Edits to a minibinder against a bacterial BAG domain-containing protein

Target sequence: MALLPAPGWSNLPACSTLRAMAGKLSPRAQAKLATLKAATDKVHHVHGLVERYAAVRDPQQAQQLNQPLKRAFRQLKVDLLVEGLDTMSELAGSMEIAAGRGGSRRQKIRILREGVGSLRFQIEQAQRNVVAEDEAEAEREKREAERQAEQKEDD

Starting binder sequence: SFEDYLNKIEKQAMSPTTIDDFADYVNDALEIAEDDLSDEQLEKLIRRLAKVGKKILGLSPKQFEKMALASGGLSSRIRRIIRKALA

Co-folded model of the target and the binder:
Amino acid sequence: MALLPAPGWSNLPACSTLRAMAGKLSPRAQAKLATLKAATDKVHHVHGLVERYAAVRDPQQAQQLNQPLKRAFRQLKVDLLVEGLDTMSELAGSMEIAAGRGGSRRQKIRILREGVGSLRFQIEQAQRNVVAEDEAEAEREKREAERQAEQKEDD
Amino acid sequence: SFEDYLNKIEKQAMSPTTIDDFADYVNDALEIAEDDLSDEQLEKLIRRLAKVGKKILGLSPKQFEKMALASGGLSSRIRRIIRKALA
């Protein structure tokens, strides 16, 4: 079972809401949402690797997954950095370091699961912020146009 | 079977060539096994791993115990069983 973020966060239904609104959003907002959707897919892929690592019952296979995990988080770090998602990129870098550490396997699994959950949460919050910012911009433009129309009528 | 499991672990535990790699294997093996094995079964597993450590790295039981406990990642249950198995 995949790790879930904090209680009260049920953002998979929000995916259908984002889809319904995509045609109403500015081109700039649409591009931002496309970037965040791509980031979600990459985090989902890495989450699968973390859960494969957690499910392994053979110690040799577990050790063999350390380098693939490191590489996956390093690639995620680079991908997020290129897309301008700096805070998320830093978190992916911390995950790369955690994947490479020796010591407690249980602690490593917990850290990697918590990090994936945090990445998912941050991406979903960013998606909501994009929609909210676009709606606020549209409202400001509408209000400004109304003020300009009122000025012309007074003249 | 449990004996087949022990034989597989013993074979895998022979692969490391350094004490650090052996310690990593031992810790992973014990953490994975803890959820599935009884205390008695864990005791047998630990004795088998200690025999491998003696064979491949010349570790005494005390050296093996010190190595296994150094990581800090093993539960109090596993730590107690290690001390019992090697006493």

All structures and effects on binding come from prediction, and none has been measured.

(1) The first candidate makes Glu31Ser and Ile32Ala in the binder's second helix. Glu31 lies against target Ser104 and Arg105 and hydrogen-bonds to the backbone of Arg105 and Arg106, while Ile32 rests on target Arg57, Pro59 and Arg105. Following these edits, predicted binding is far weaker than for the parent, the best design so far. No reliable pose emerges, perhaps because two central side chains shrink at once.

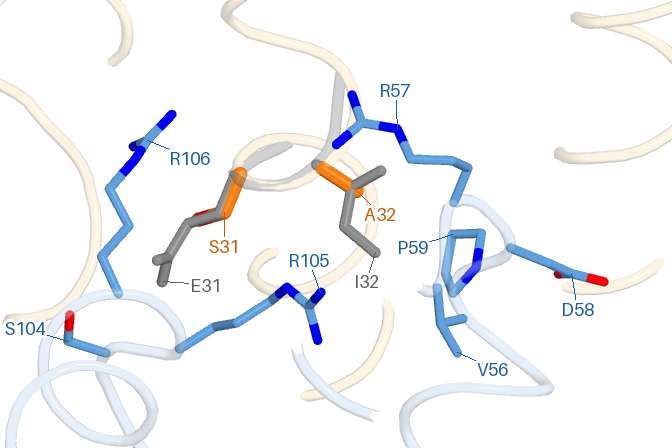
Glu31Ser and Ile32Ala overlaid on the parent's pose, with old side chains gray, new ones orange and target residues, including Arg57, Pro59 and Arg105, blue. In every panel, a dashed line is a polar contact in that particular model; the text goes by what most predictions agree on, which may be fewer bonds.

(2) Pro16Leu changes a binder loop residue with no stable target contact. Predicted binding is about level with the parent, which is retained. Leucine also stays clear of the target, which probably explains the tolerance.

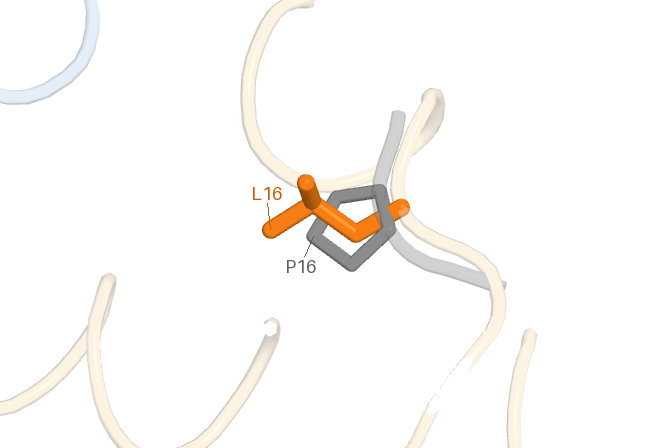
Pro16Leu, with no target residue close enough to draw.

(3) Glu31Gln and Asp35Thr remove two binder charges, at the backbone-binding glutamate and at an aspartate paired with target Arg106. The edits seem to leave predicted affinity intact, and the parent stays. Gln31 hydrogen-bonds to the backbone of target Gly103 and Arg105, and Thr35 to target Arg57. These bonds may offset the loss of the Arg106 salt bridges from binder positions 34 and 35.

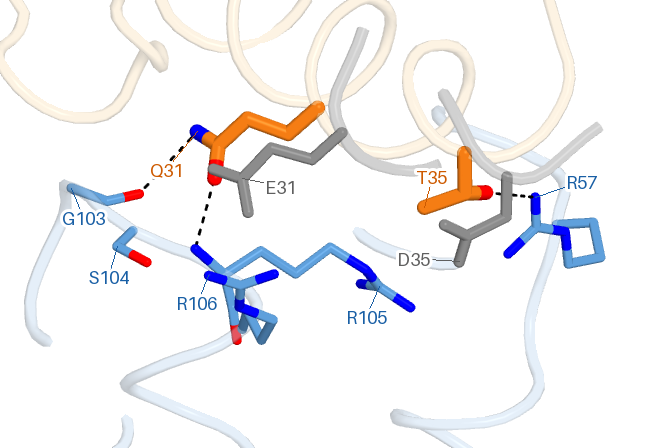
Glu31Gln and Asp35Thr with target Arg57, Gly103, Arg105 and Arg106.

(4) Ile32Leu and Glu34Pro alter the binder residue resting on target Pro59 and a glutamate paired with target Arg106. Set against the parent, the candidate is inferior in predicted binding. Leu32 keeps the packing but loses its backbone hydrogen bond to target Arg57. Binder Glu34 and Asp36 both lose their salt bridges, although binder Lys8 gains one with target Asp58. Proline may distort the helix, but its effect is not isolated.

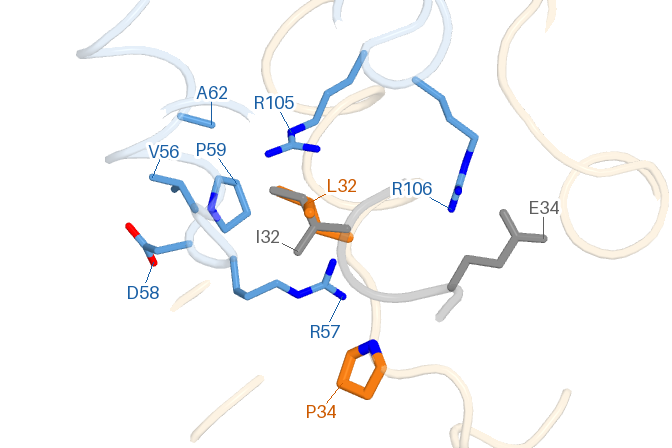
Ile32Leu and Glu34Pro with target Arg57, Pro59, Arg105 and Arg106.

(5) Ala29Leu and Ile32Val enlarge one binder side chain and shorten another, both of which touch target Pro59. Predicted binding moves sharply downward, with no dependable pose. Leucine may crowd the proline, or valine may cover it too thinly.

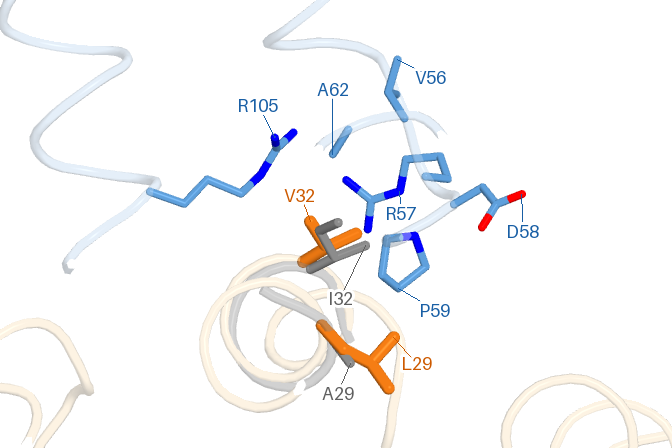
Ala29Leu and Ile32Val overlaid on the parent's pose near target Arg57, Pro59 and Ala62.

(6) Glu31Ile and Glu34Leu put hydrocarbon in place of the binder glutamates that engage target Arg105 and Arg106. For predicted binding, the pair is highly detrimental, and the complex cannot be placed with confidence. Neither new side chain can accept a hydrogen bond, a likely handicap beside arginines and exposed backbone.

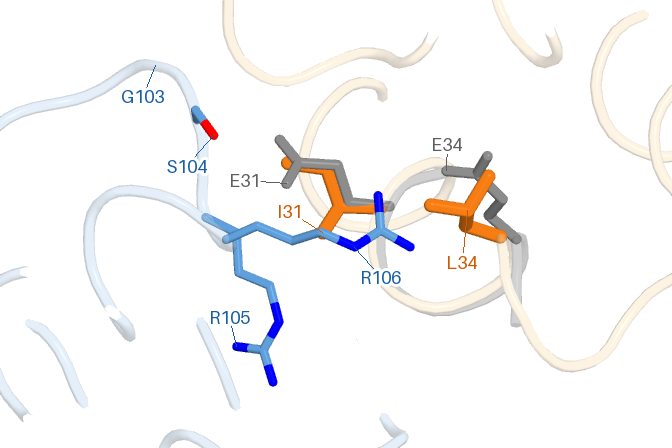
Glu31Ile and Glu34Leu overlaid on the parent's pose near target Ser104, Arg105 and Arg106.

(7) Glu31Ala and Glu34Asp shorten the same two binder residues, which respectively hydrogen-bond to the target backbone and pair with target Arg106. Following these edits, the binder is predicted to bind more weakly. Ala31 only packs against target Arg105, and Asp34 hardly reaches Arg106. The lost polar contacts probably account for the decline.

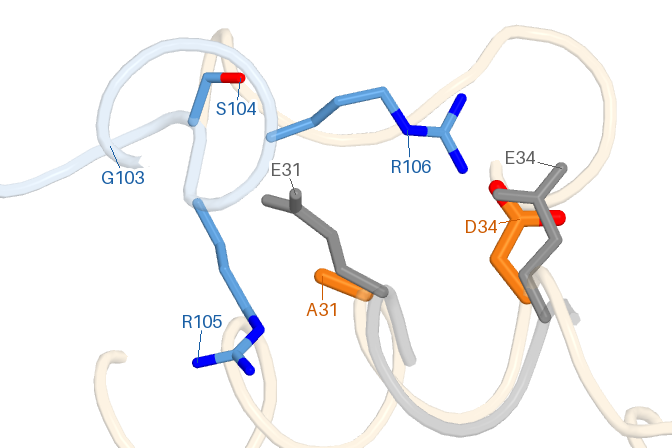
Glu31Ala and Glu34Asp with target Ser104, Arg105 and Arg106.

(8) Glu31Asp removes one methylene from the binder side chain that hydrogen-bonds to the backbone of target Arg105 and Arg106. The predicted result is a gain in binding, and this candidate becomes the parent. Asp31 forms salt bridges with both arginines, suggesting that the shorter chain positions its charge better. Binder Asp28 also gains a hydrogen bond to target Gln63, and binder Ser71 meets target Gly103.

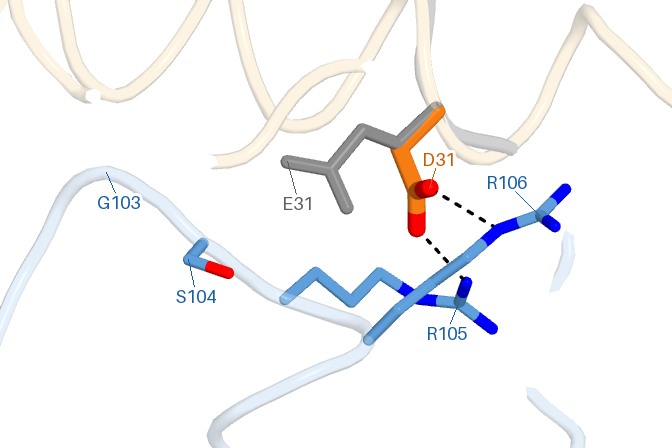
Glu31Asp with target Gly103, Ser104, Arg105 and Arg106.

(9) Asp28Leu and Asp35Gln replace second-helix binder residues that contact target Gln63 and Arg106, respectively. The edits seem to enhance predicted affinity, and both are carried forward. Leu28 packs against target Ala62, Gln63 and Arg105, while Gln35 hydrogen-bonds to target Arg57. Binder Asp21 and Asp24 form new hydrogen bonds to Gln63, and Asp24 another to target Asn66, although the backbones of binder Asp24 and Ile32 each lose one. Leucine plausibly suits the nonpolar parts of this surface, but neither edit is tested alone.

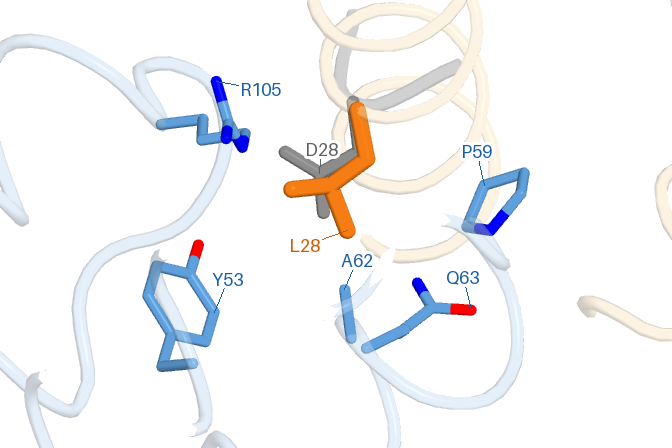
Asp28Leu with target Pro59, Ala62, Gln63 and Arg105.

(10) Pro16Leu and Ile32Met change the binder's noncontacting loop proline and the isoleucine lying on target Arg57, Pro59 and Arg105. Compared with the parent, predicted binding is superior, and both edits are kept. Met32 extends the packing to target Asp58 and restores the backbone hydrogen bond to Arg57, while Leu16 only grazes target Gln63. Binder Lys8 pairs with Asp58 and binder Asn27 engages target Gly103 and Ser104, though Gln35 loses its hydrogen bond. Because Pro16Leu alone was neutral in an earlier parent, the flexible, unbranched methionine is the likelier cause.

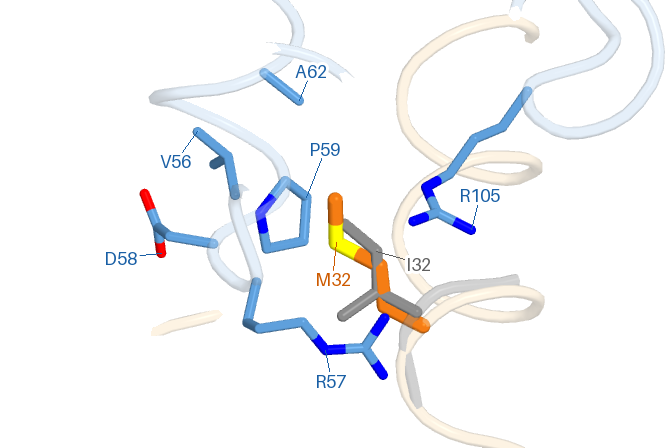
Ile32Met with target Arg57, Asp58, Pro59 and Arg105.

(11) Gln12Asn shortens a residue in the binder's first helix that hydrogen-bonds to target Asp58 and leans on target Gln60. The predicted direction of binding is downward. Asn12 bonds to Gln60 instead, apparently too short to reach Asp58. Binder Asp24 and Asn27 also each lose a contact with the target's Gly103–Ser104 loop.

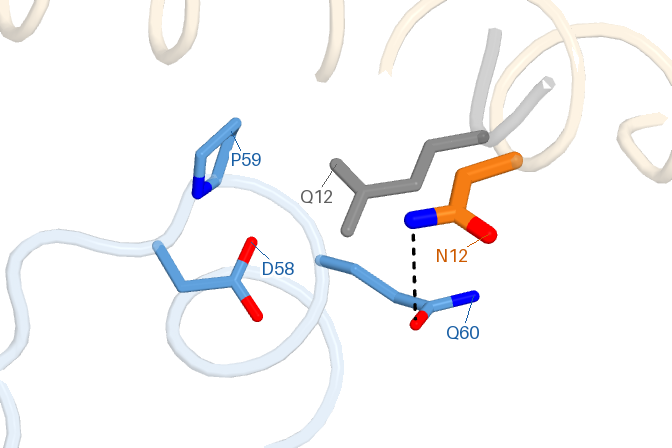
Gln12Asn with target Asp58, Pro59 and Gln60.

(12) Asp31Leu and Gly73Val replace the binder aspartate bridging target Arg105 and Arg106 and a loop glycine that brushes target Ser104 and Arg106. For predicted binding, the edits are severely detrimental, leaving no credible pose. Leucine cannot form the salt bridges, and valine may strain the loop, so either could be responsible.

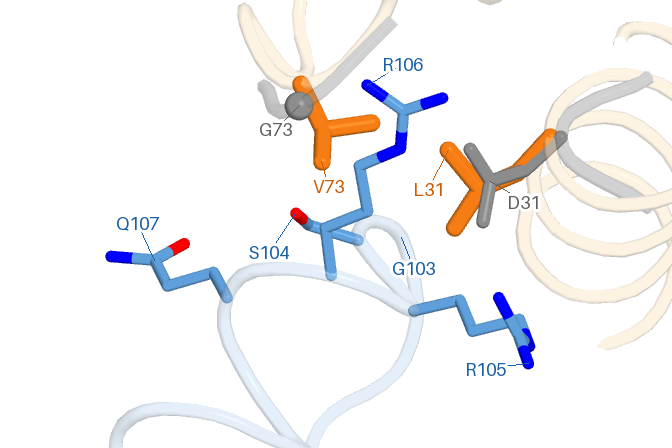
Asp31Leu and Gly73Val overlaid on the parent's pose near target Ser104, Arg105 and Arg106.

(13) Leu28Tyr places an aromatic ring where the binder's leucine sits among target Pro59, Ala62, Gln63 and Arg105. Following this edit, predicted binding is much weaker, and no trustworthy pose is found. The space is probably too tight for tyrosine.

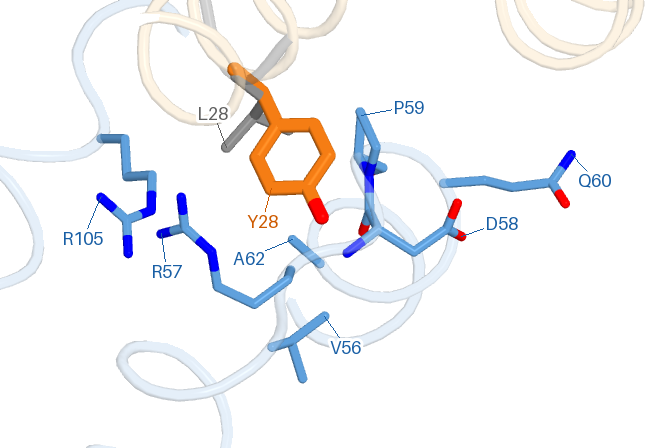
Leu28Tyr overlaid on the parent's pose near target Pro59, Ala62 and Arg105.

(14) Leu16Tyr and Asp21Gln alter two binder residues near target Gln63, which Leu16 grazes and the Asp21 backbone hydrogen-bonds to. The predicted result is a large loss of binding relative to the parent. Tyr16 packs against and hydrogen-bonds to Gln63, but Gln21 scarcely touches it, and binder Asn27 loses contacts with target Gly103, Ser104 and Arg105. The new contact may come at the price of shifting the second helix.

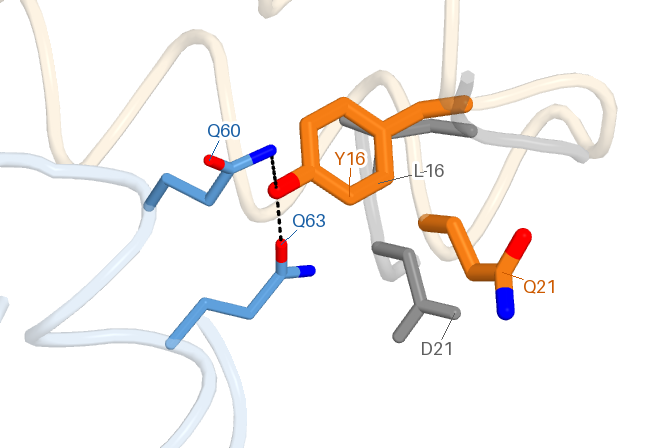
Leu16Tyr and Asp21Gln with target Gln60 and Gln63.

(15) Met32Glu introduces a charge at the binder position covering target Arg57, Asp58, Pro59 and Arg105. The edit seems to diminish predicted affinity greatly, and the pose becomes uncertain. Despite the nearby arginines, this site appears to need nonpolar packing, and a carboxylate would also lie close to Asp58.

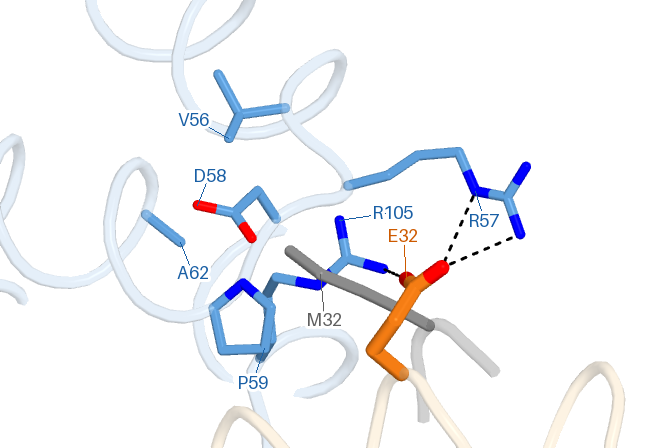
Met32Glu overlaid on the parent's pose near target Arg57, Asp58, Pro59 and Arg105.

(16) Asp31Glu restores the binder's original residue where aspartate pairs with target Arg105 and Arg106. Set against the parent, the candidate is inferior in predicted binding. Glu31 hydrogen-bonds to the backbone of both arginines but forms a salt bridge only with Arg105, and binder Asn27 loses contacts with target Gly103, Ser104 and Arg105. As in candidate 8, the shorter acid appears to fit better.

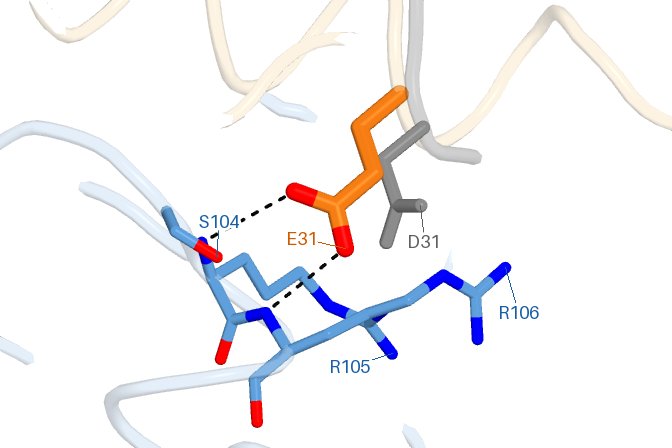
Asp31Glu with target Ser104, Arg105 and Arg106.

(17) Ile9Leu and Leu28Ile swap isomers at two binder positions touching target Pro59, the second also meeting target Ala62, Gln63 and Arg105. Predicted binding shows no clear movement, and the parent is retained. Both residues keep their partners, with small contact changes elsewhere, suggesting that these sites tolerate aliphatic side chains of similar size.

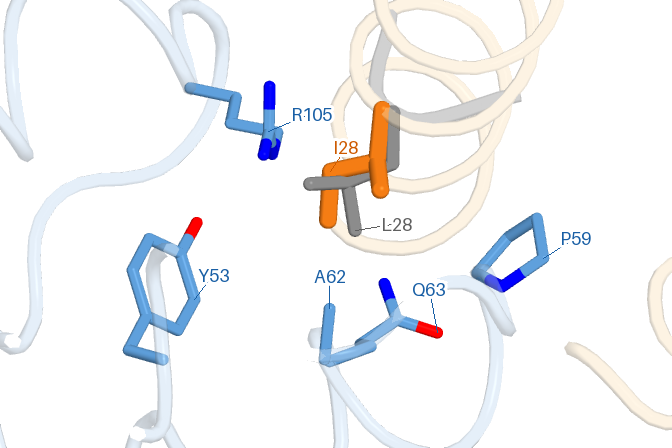
Leu28Ile with target Pro59, Ala62, Gln63 and Arg105.

The best design is candidate 10, which carries Pro16Leu, Asp28Leu, Glu31Asp, Ile32Met and Asp35Gln. It has a confidently modelled interface and is predicted to bind far better than the starting design.

Final binder sequence: SFEDYLNKIEKQAMSLTTIDDFADYVNLALDMAEQDLSDEQLEKLIRRLAKVGKKILGLSPKQFEKMALASGGLSSRIRRIIRKALA

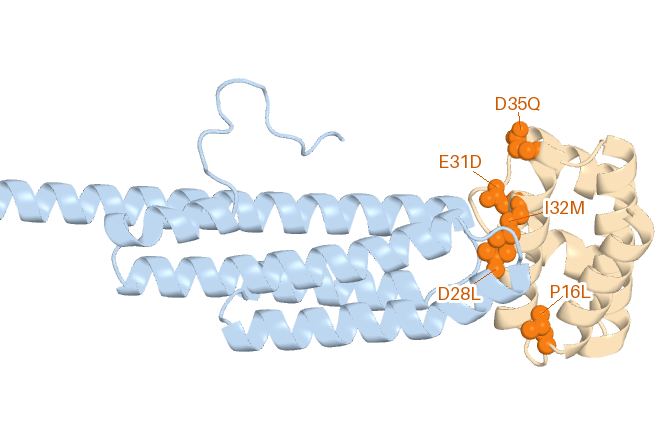
The final complex, with the target pale blue, the binder pale orange and side chains that differ from the start as orange spheres.

Against this target, the predictions favor a nonpolar patch centered on target Pro59, supplied by binder Ile9, Tyr25, Leu28, Ala29 and Met32. Position 28 suits a medium-sized aliphatic residue, leucine or apparently isoleucine. Position 32 does best with methionine, which also lies along target Arg57, Asp58 and Arg105.

Around that patch, the predictions favor polar side chains of the proper reach. Aspartate is preferred to glutamate at binder position 31, where it pairs with target Arg105 and Arg106, and binder Glu34 adds a salt bridge to Arg106. Glutamine is preferred to asparagine at position 12, joining binder Lys8 at target Asp58. Binder Asp24 hydrogen-bonds to target Gln63 and Asn66, and binder Asn27 and Ser71 hold the target backbone at Gly103. Position 35 does not appear to need a charge.

The clearest things to avoid are tyrosine at binder position 28 and glutamate at 32. Small or nonpolar residues at 31, small ones at 32, leucine at 29, proline at 34 and tyrosine at 16 are also suspect, although each was tested only alongside another edit.